Substitutions in an antibody Fv against a KEOPS Pcc1-like subunit

The target is the KEOPS complex Pcc1-like subunit from the TACK group: MGDLKSKCSATIKLEFSSSRYAKIFFDALKPETESPATPRSNVRISQIDSLLILSFEASDTTALRASLNSYLSWLHLLNDIQSLLDASNQKNTAIKD

The starting antibody Fv has a heavy chain (HC) and a light chain (LC), each numbered sequentially: VH: EVQLVQSGAEVKKPGASVKVSCKASGYTSSFSLIHWVRQAPGQGLEWIGYIFLFLGITTYARKFQGRVTMTADTSTSTVYMELSSLRSEDTAVYYCARNNRGSPYTMAYWGQGTLVTVSS VL: DVQVTQSPSSLSASVGDRVTITCRSSQSVEYFGVLNFFSWYLHKPGKAPQLLIYEASNRASGVPDRFSGSGSGTDFTLTISSLQPEDFATYYCQQVRGLPLTFGQGTKVEIK

Predicted complex (target, then binder):
Amino acid sequence: MGDLKSKCSATIKLEFSSSRYAKIFFDALKPETESPATPRSNVRISQIDSLLILSFEASDTTALRASLNSYLSWLHLLNDIQSLLDASNQKNTAIKD
Amino acid sequence: EVQLVQSGAEVKKPGASVKVSCKASGYTSSFSLIHWVRQAPGQGLEWIGYIFLFLGITTYARKFQGRVTMTADTSTSTVYMELSSLRSEDTAVYYCARNNRGSPYTMAYWGQGTLVTVSS
Amino acid sequence: DVQVTQSPSSLSASVGDRVTITCRSSQSVEYFGVLNFFSWYLHKPGKAPQLLIYEASNRASGVPDRFSGSGSGTDFTLTISSLQPEDFATYYCQQVRGLPLTFGQGTKVEIK
């Protein structure tokens, strides 16, 4: 009997500045979690308000690392985008008056 | 397979603008980046910026801020880069490049390059 | 901005030689302690650049295994274990941790 599903797991939580942005990125990433990942790993994504949660399970640490690295690279981009938008909003607020 | 085809060479005078196109083969996922990179004669590679197709968000290197505009036409799978107020130092080969799946800041697929020559 | 310093600027080598190129980033490119956002490219005149290595050590699709990348944090190395005739080119490293994305100055590998 294989116990590979319980070998390795990880969770990534990403806080967005708004639930709207969290929803947009959830919708973009959800199909990726359902696309052809290897059978050695599983990724689930959920959203709670402005928080995205990605849950990773894998049969071994190599599979877990590969899965994490792919999603971490995208989360890096999304974080940069959110930072740029937050900076623009702060400048607009400062100029308001 | 992803292939990027760029518009042909351009000769421009100082002060003009140039608009280079980059067309992706087949239907392009909106969840991708198109980067632009140039190389002036005798110089290294220089990153100009990207457009994130999903949100239409652009990010430009500070050096080009105010002179560069990147746009996309999803109906034709084409991205454009326009560089204004051209100077002789802008003479370069301009490349578009698309990211690899799972790695947005990689430049895995490249166009053939577009030579832009700025001379009076 | 994150500066990337590449060394050497040029080198001469023969087919079969082991070639090592190094890059140093002015700031760490490490993310979450597990990823290093650092890439290597090969560029020949008249051709588009070609991605060789991404995330410090991953070979891109179709890249021969004589190319290897190593390093972490701020110090990175590209190694060509046995130089082939098609490997004479200019090599660029690139940090992709912080915006703007920045390349090293390049290393031209020439026939001795």

All structures here are computed rather than measured, so every effect on binding is a prediction.

What's the likely effect of LC Gly33Phe? Likely no real change. Neither the glycine nor the phenylalanine holds a lasting contact with the target from this spot in CDR-L1, so the added ring appears to have nothing to work with. The starting design remains the running best.

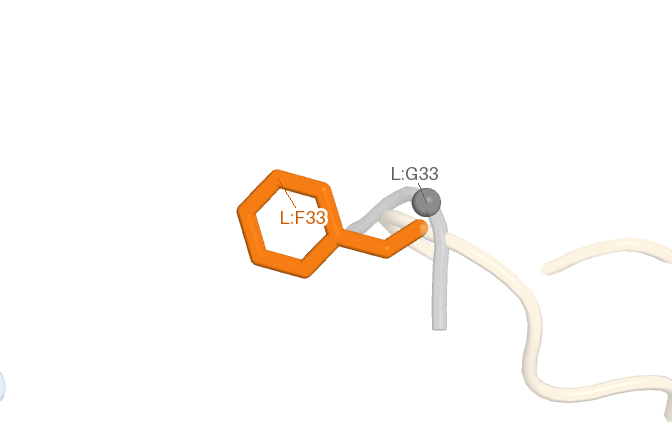
LC Gly33Phe, with the old residue in gray and the new in orange; target residues, blue in close-ups, are too distant to appear here. The close-ups each come from a single predicted structure, whose polar contacts are dashed; the description keeps to bonds found in a majority of the models.

Does LC Phe37Arg give the target a stronger partner than the running best? Yes, a stronger partner is predicted. The CDR-L1 phenylalanine rests against target Ser73 and His76, and arginine keeps that packing while hydrogen bonding to both, which plausibly suits these polar neighbors better. LC Glu55 loses its own bond to target Ser73, but the HC picks up contacts with target Asp27, Ala37 and Ser70. The substitution is carried forward.

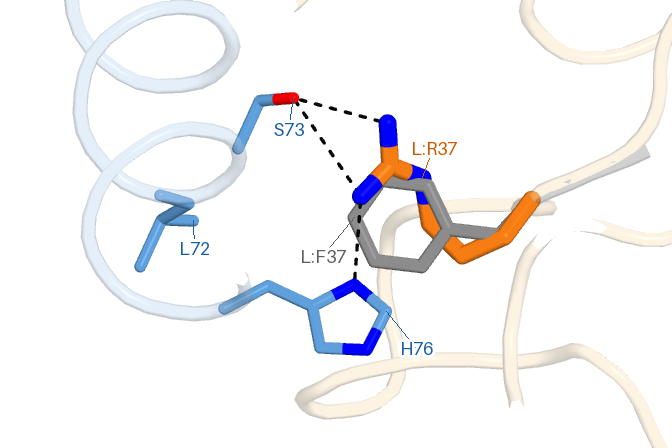
LC Phe37Arg beside target Leu72, Ser73 and His76.

Will the target be bound less tightly after HC Phe31Trp + HC Tyr50Lys + HC Phe52Ile + LC Leu35Val? Yes, far less tightly, by prediction. In the running best, the three HC rings cover a largely hydrophobic surface that includes target Ala28, Trp74, Leu77 and Ile81, while LC Leu35 meets target Asn69 and Leu72. The variant cannot be placed reliably on the target, so disrupted packing is only a guess, and no single substitution can be blamed. All four are dropped.

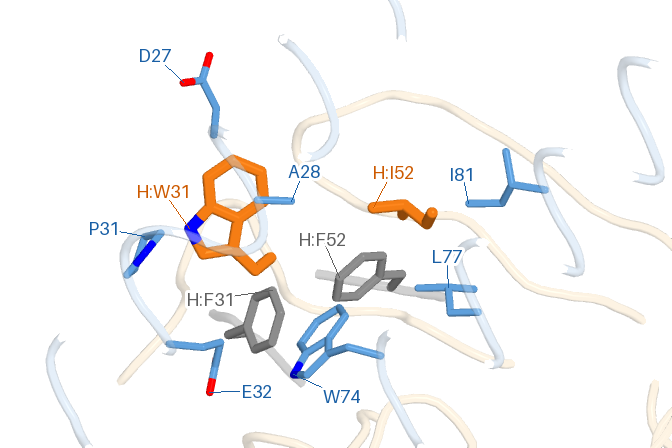
HC Phe31Trp + HC Phe52Ile, with target residues including Ala28, Trp74, Leu77 and Ile81.

Claim: HC Phe31Leu + HC Ile57Val + HC Gly102Arg + LC Gly33Phe makes a better binder than the running best. Agree or disagree? Agree, it is predicted to bind better. HC Leu31 in CDR-H1 keeps the ring's contacts with target Ala28, Glu32 and Trp74, though not Leu29, and HC Val57 in CDR-H2 still reaches target Ile81. HC Arg102 in CDR-H3 only grazes the surface, without glycine's backbone hydrogen bond to target Ser70, and LC Phe33 finds no steady partner. Target Trp74 loses HC Phe52 but gains a hydrogen bond with the backbone of HC Arg101. No one change clearly explains the gain, and all four join the running best.

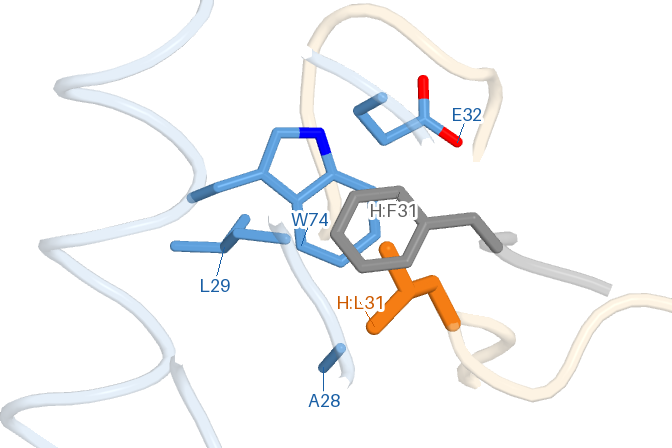
HC Phe31Leu among target Ala28, Leu29, Glu32 and Trp74.

Which direction does affinity move with HC Leu55Val + HC Val57Trp + HC Pro104Tyr + LC Phe32Ile? Sharply downward, as modeled. HC Val55 still meets target Ile24, and LC Ile32 still meets target Leu72. HC Trp57 spreads beyond target Ile81 to Tyr21, Ile24, Phe25 and Leu85, while HC Tyr104 keeps proline's partners and adds a backbone hydrogen bond to target Ser73. However, HC Phe52 loses target Leu77 and LC Leu35 loses target Asn69. The bulkier residues may unsettle their neighbors, and the variant is set aside.

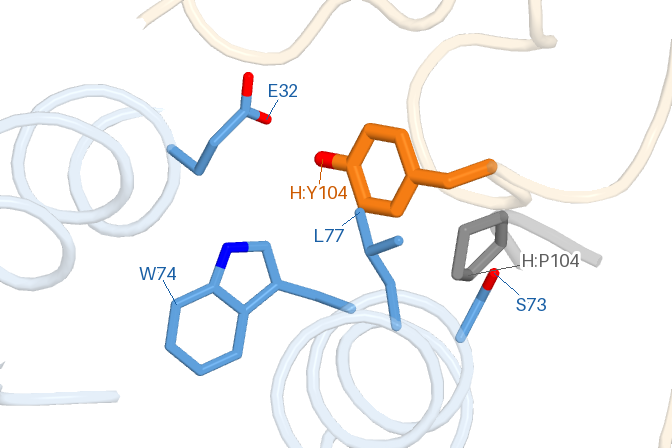
HC Pro104Tyr with target Glu32, Ser73, Trp74 and Leu77.

What's the likely effect of HC Asn99Asp + HC Arg102Ser + HC Tyr105Lys + LC Arg37Leu? Likely no real change in binding. The first two remove only glancing contacts. HC Lys105 replaces tyrosine's hydrogen bond to target Asp80 with a salt bridge and also bonds to target His76. LC Leu37 still lies against that histidine but loses arginine's hydrogen bonds, while LC Arg97 gains one to it. Gains and losses may cancel, and the running best stands.

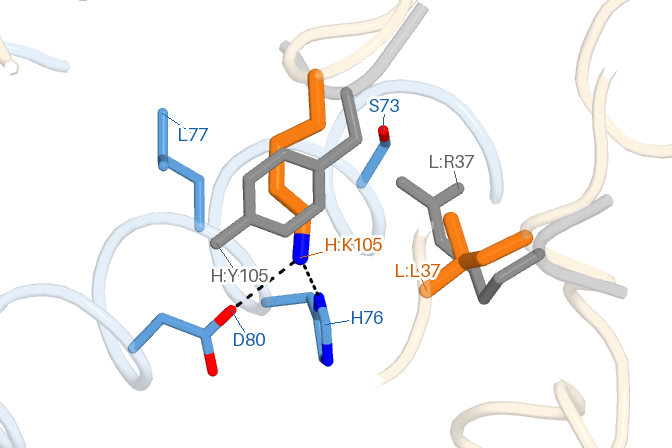
HC Tyr105Lys + LC Arg37Leu near target Ser73, His76, Leu77 and Asp80.

Could HC Tyr105Lys alone give the target a stronger partner? No, the prediction is a weaker one. This CDR-H3 lysine again forms the salt bridge to target Asp80 and the hydrogen bond to His76, and it keeps contact with Leu77. Missing is the tyrosine's packing against target His76. Burying a charge costs favorable interactions with water, so the new bonds may not repay the loss of the ring in this setting. Tyrosine stays.

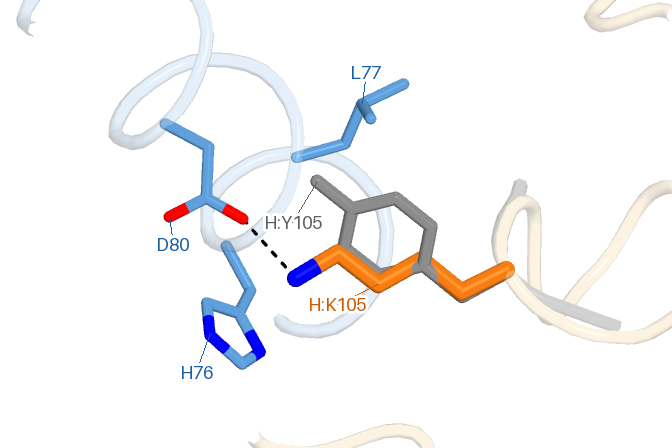
HC Tyr105Lys beside target His76, Leu77 and Asp80.

Will the target be bound less tightly after HC Thr59Met? No, it is expected to be held about equally tightly. Threonine in CDR-H2 touches target Leu84, and the longer methionine reaches Asp80 as well. A nonpolar side chain offers a carboxylate little, which may be why the added contact makes no real difference. The substitution is not kept.

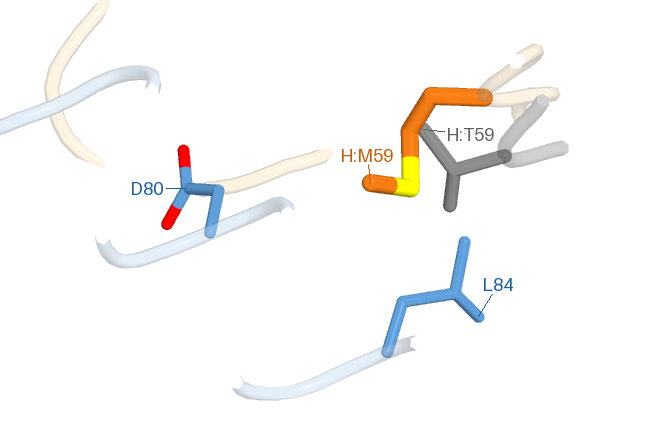
HC Thr59Met with target Asp80 and Leu84.

Claim: the HC Leu33Phe variant outdoes the running best. Agree or disagree? Disagree; its computed binding is far worse. Leucine in CDR-H1 sits against target Leu77, and phenylalanine extends to Trp74 and Ile81 too. Yet HC Tyr50 and HC Phe52 both lose their hold on target Leu77. The larger ring seems to crowd a cluster that already fits, gaining contacts at its neighbors' expense. Leucine stays.

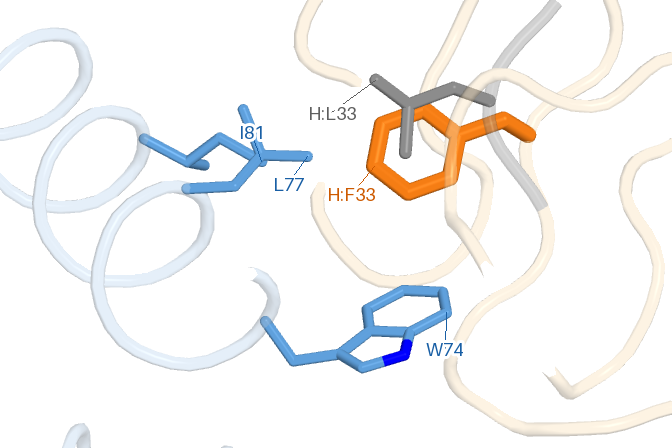
HC Leu33Phe with target Trp74, Leu77 and Ile81.

Which way does affinity go with HC Ile34Met + HC Arg102Gly + HC Tyr105Lys + LC Arg37Leu? Nowhere much; predicted affinity stays put. HC position 34 has no lasting target contact either way, and HC Gly102 recovers its backbone bond to target Ser70. HC Lys105 pairs with target Asp80, LC Leu37 gives up arginine's hydrogen bonds, and LC Arg97 again gains one to target His76. Since the lysine alone is unfavorable, its companions appear to compensate, though none is tested separately. The running best is unchanged.

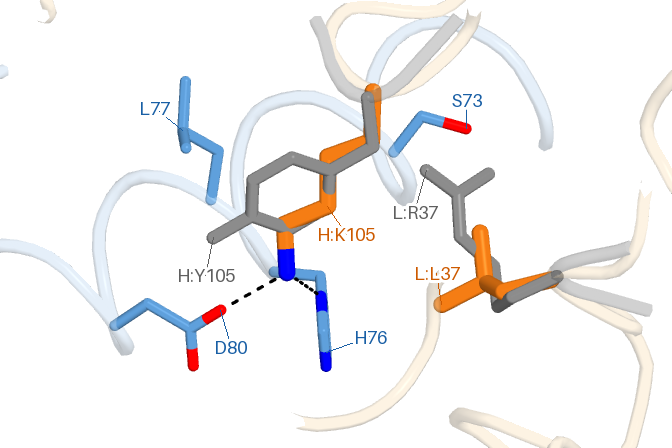
HC Tyr105Lys + LC Arg37Leu alongside target Ser73, His76, Leu77 and Asp80.

What's the likely effect of HC Leu31Lys + HC Arg101Lys + HC Ser103Asn + LC Leu35Ile? Likely a loss in binding. HC Arg101 in CDR-H3 forms a salt bridge with target Glu32 and a hydrogen bond to the backbone of target Ser35. Lysine makes neither, despite carrying the same charge. HC Lys31 gains target Pro31 but leaves Glu32 and Trp74. HC Asn103 settles against target Ser73, and LC Ile35 keeps leucine's partners. The losses around target Glu32 are a plausible cause, and the set is discarded.

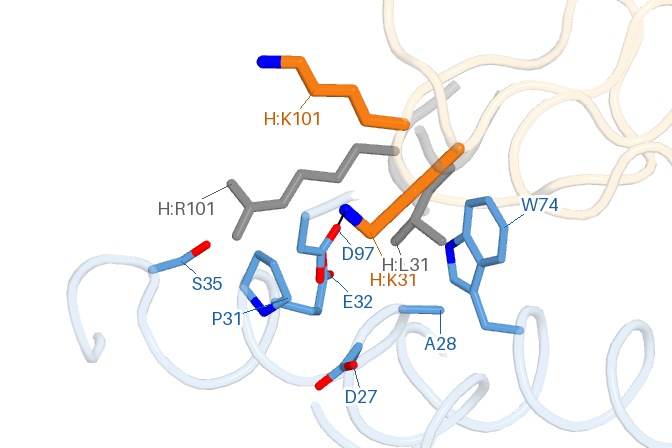
HC Leu31Lys + HC Arg101Lys, with target residues including Ala28, Pro31, Glu32, Ser35 and Trp74.

Does HC Leu31Val offer the target a stronger partner than the running best? No, an equivalent one in the model. The shorter valine loses target Glu32 but keeps Ala28 and Trp74, suggesting that a compact hydrophobic side chain can do most of the work here. Leucine is retained.

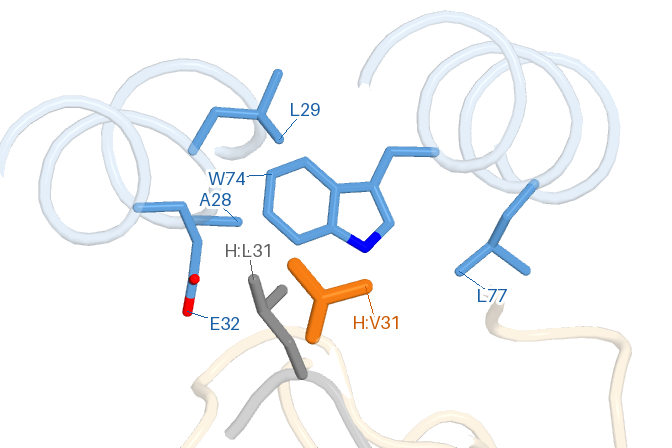
HC Leu31Val near target Ala28, Leu29, Glu32, Trp74 and Leu77.

Will the target be held less tightly after HC Leu33Tyr? Yes, predicted binding is much weaker. Leucine nestles against target Leu77, whereas the tyrosine variant yields no trustworthy arrangement from which to read contacts. Taken with the phenylalanine result, this suggests too little room for an aromatic ring. The variant is dropped.

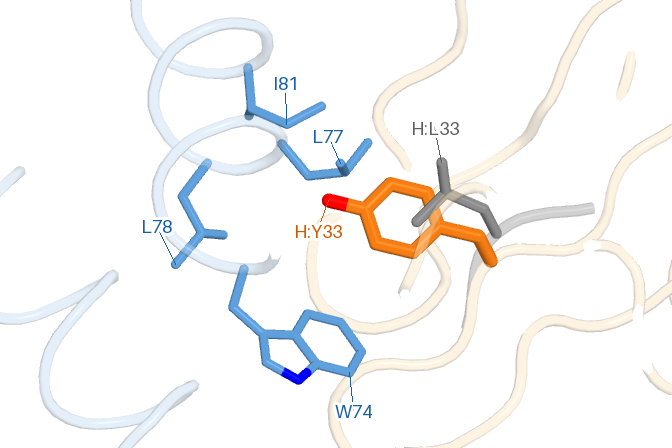
HC Leu33Tyr with target Trp74, Leu77, Leu78 and Ile81.

Claim: HC Arg102Leu improves on the running best. Agree or disagree? Disagree; modeled binding is about equal. Arginine and leucine both merely brush target Ser70, Ser73 and Trp74. Glycine and serine also appear here in variants that tie, so the side chain probably matters little. Arginine stays.

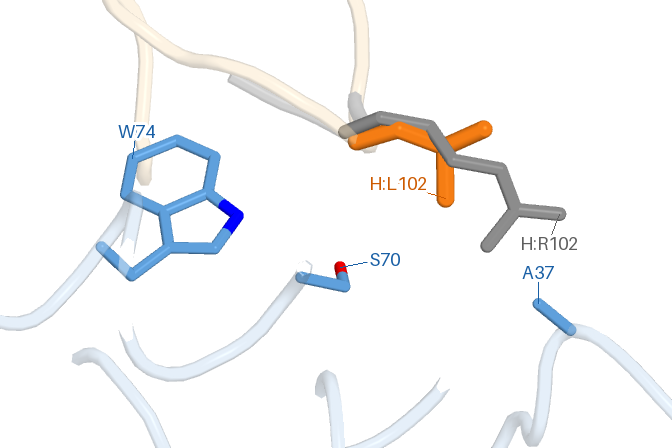
HC Arg102Leu near target Ala37, Ser70 and Trp74.

Which direction does affinity move with LC Leu35Phe? Upward, by prediction. Leucine lies against target Asn69 and Leu72, while phenylalanine only skims Asn69, so its own contacts do not explain the gain. Its CDR-L1 neighbors change partners: LC Val34 takes up target Leu72, and LC Phe32 moves from there to target Leu75 and His76. The loop may sit better this way, even though hydrogen bonds are lost from HC Tyr105 to target Asp80 and from LC Arg37 to target Ser73. This becomes the running best.

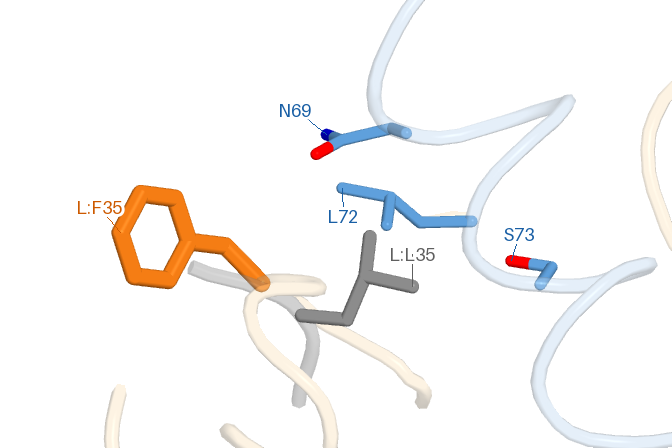
LC Leu35Phe beside target Asn69, Leu72 and Ser73.

What's the likely effect of HC Leu31Met + HC Tyr105Lys + LC Phe32Leu + LC Phe35Ile? Likely a large loss in binding. HC Met31 trades target Leu29 and Glu32 for Leu78, and HC Lys105 again pairs with target Asp80. LC Leu32 leaves target Leu75 and His76 for Leu72, LC Ile35 contacts target Asn69 and Leu72, and LC Val34 loses that leucine. This looks like a reversal of the CDR-L1 rearrangement, although the blame cannot be divided among the four substitutions. None is kept.

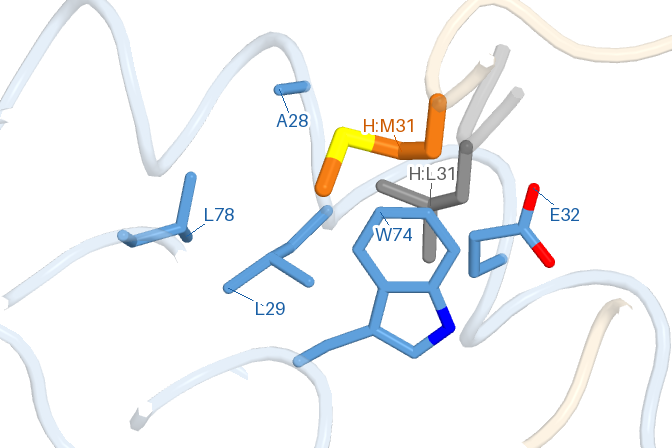
HC Leu31Met among target Ala28, Leu29, Glu32, Trp74 and Leu78.

The best design overall carries HC Phe31Leu + HC Ile57Val + HC Gly102Arg + LC Gly33Phe + LC Leu35Phe + LC Phe37Arg. It is predicted to bind far better than the start, with a confidently modeled interface.

Its sequence is: VH: EVQLVQSGAEVKKPGASVKVSCKASGYTSSLSLIHWVRQAPGQGLEWIGYIFLFLGVTTYARKFQGRVTMTADTSTSTVYMELSSLRSEDTAVYYCARNNRRSPYTMAYWGQGTLVTVSS VL: DVQVTQSPSSLSASVGDRVTITCRSSQSVEYFFVFNRFSWYLHKPGKAPQLLIYEASNRASGVPDRFSGSGSGTDFTLTISSLQPEDFATYYCQQVRGLPLTFGQGTKVEIK

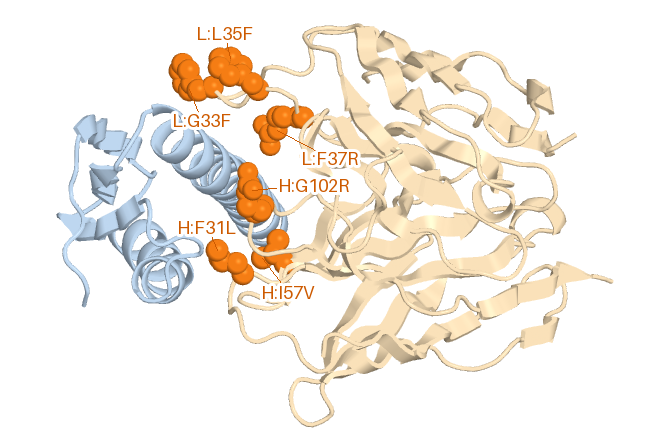
The whole final complex, with the target in pale blue, the binder in pale orange and side chains that differ from the start as orange spheres.

The predictions favor a binder that covers this target's helical face with closely fitted hydrophobic side chains. HC Leu33, Tyr50, Phe52, Pro104 and Tyr105 gather around target Leu77, with HC Val57 on nearby target Ile81. HC position 33 does much better with leucine than with phenylalanine or tyrosine, and HC position 31 accepts leucine or valine against target Ala28 and Trp74.

Around that core, the models favor HC Arg101 pairing with target Glu32, and arginine over phenylalanine at LC position 37 beside target His76, although leucine is tolerated there in combination. They also favor LC Phe35, with LC Phe32 and Val34 covering target Leu72, Leu75 and His76. They argue against crowding the core, replacing several of its aromatic residues at once, or trading HC Tyr105 for lysine just to gain a salt bridge. An added contact seems to be worth little if the neighbors lose theirs.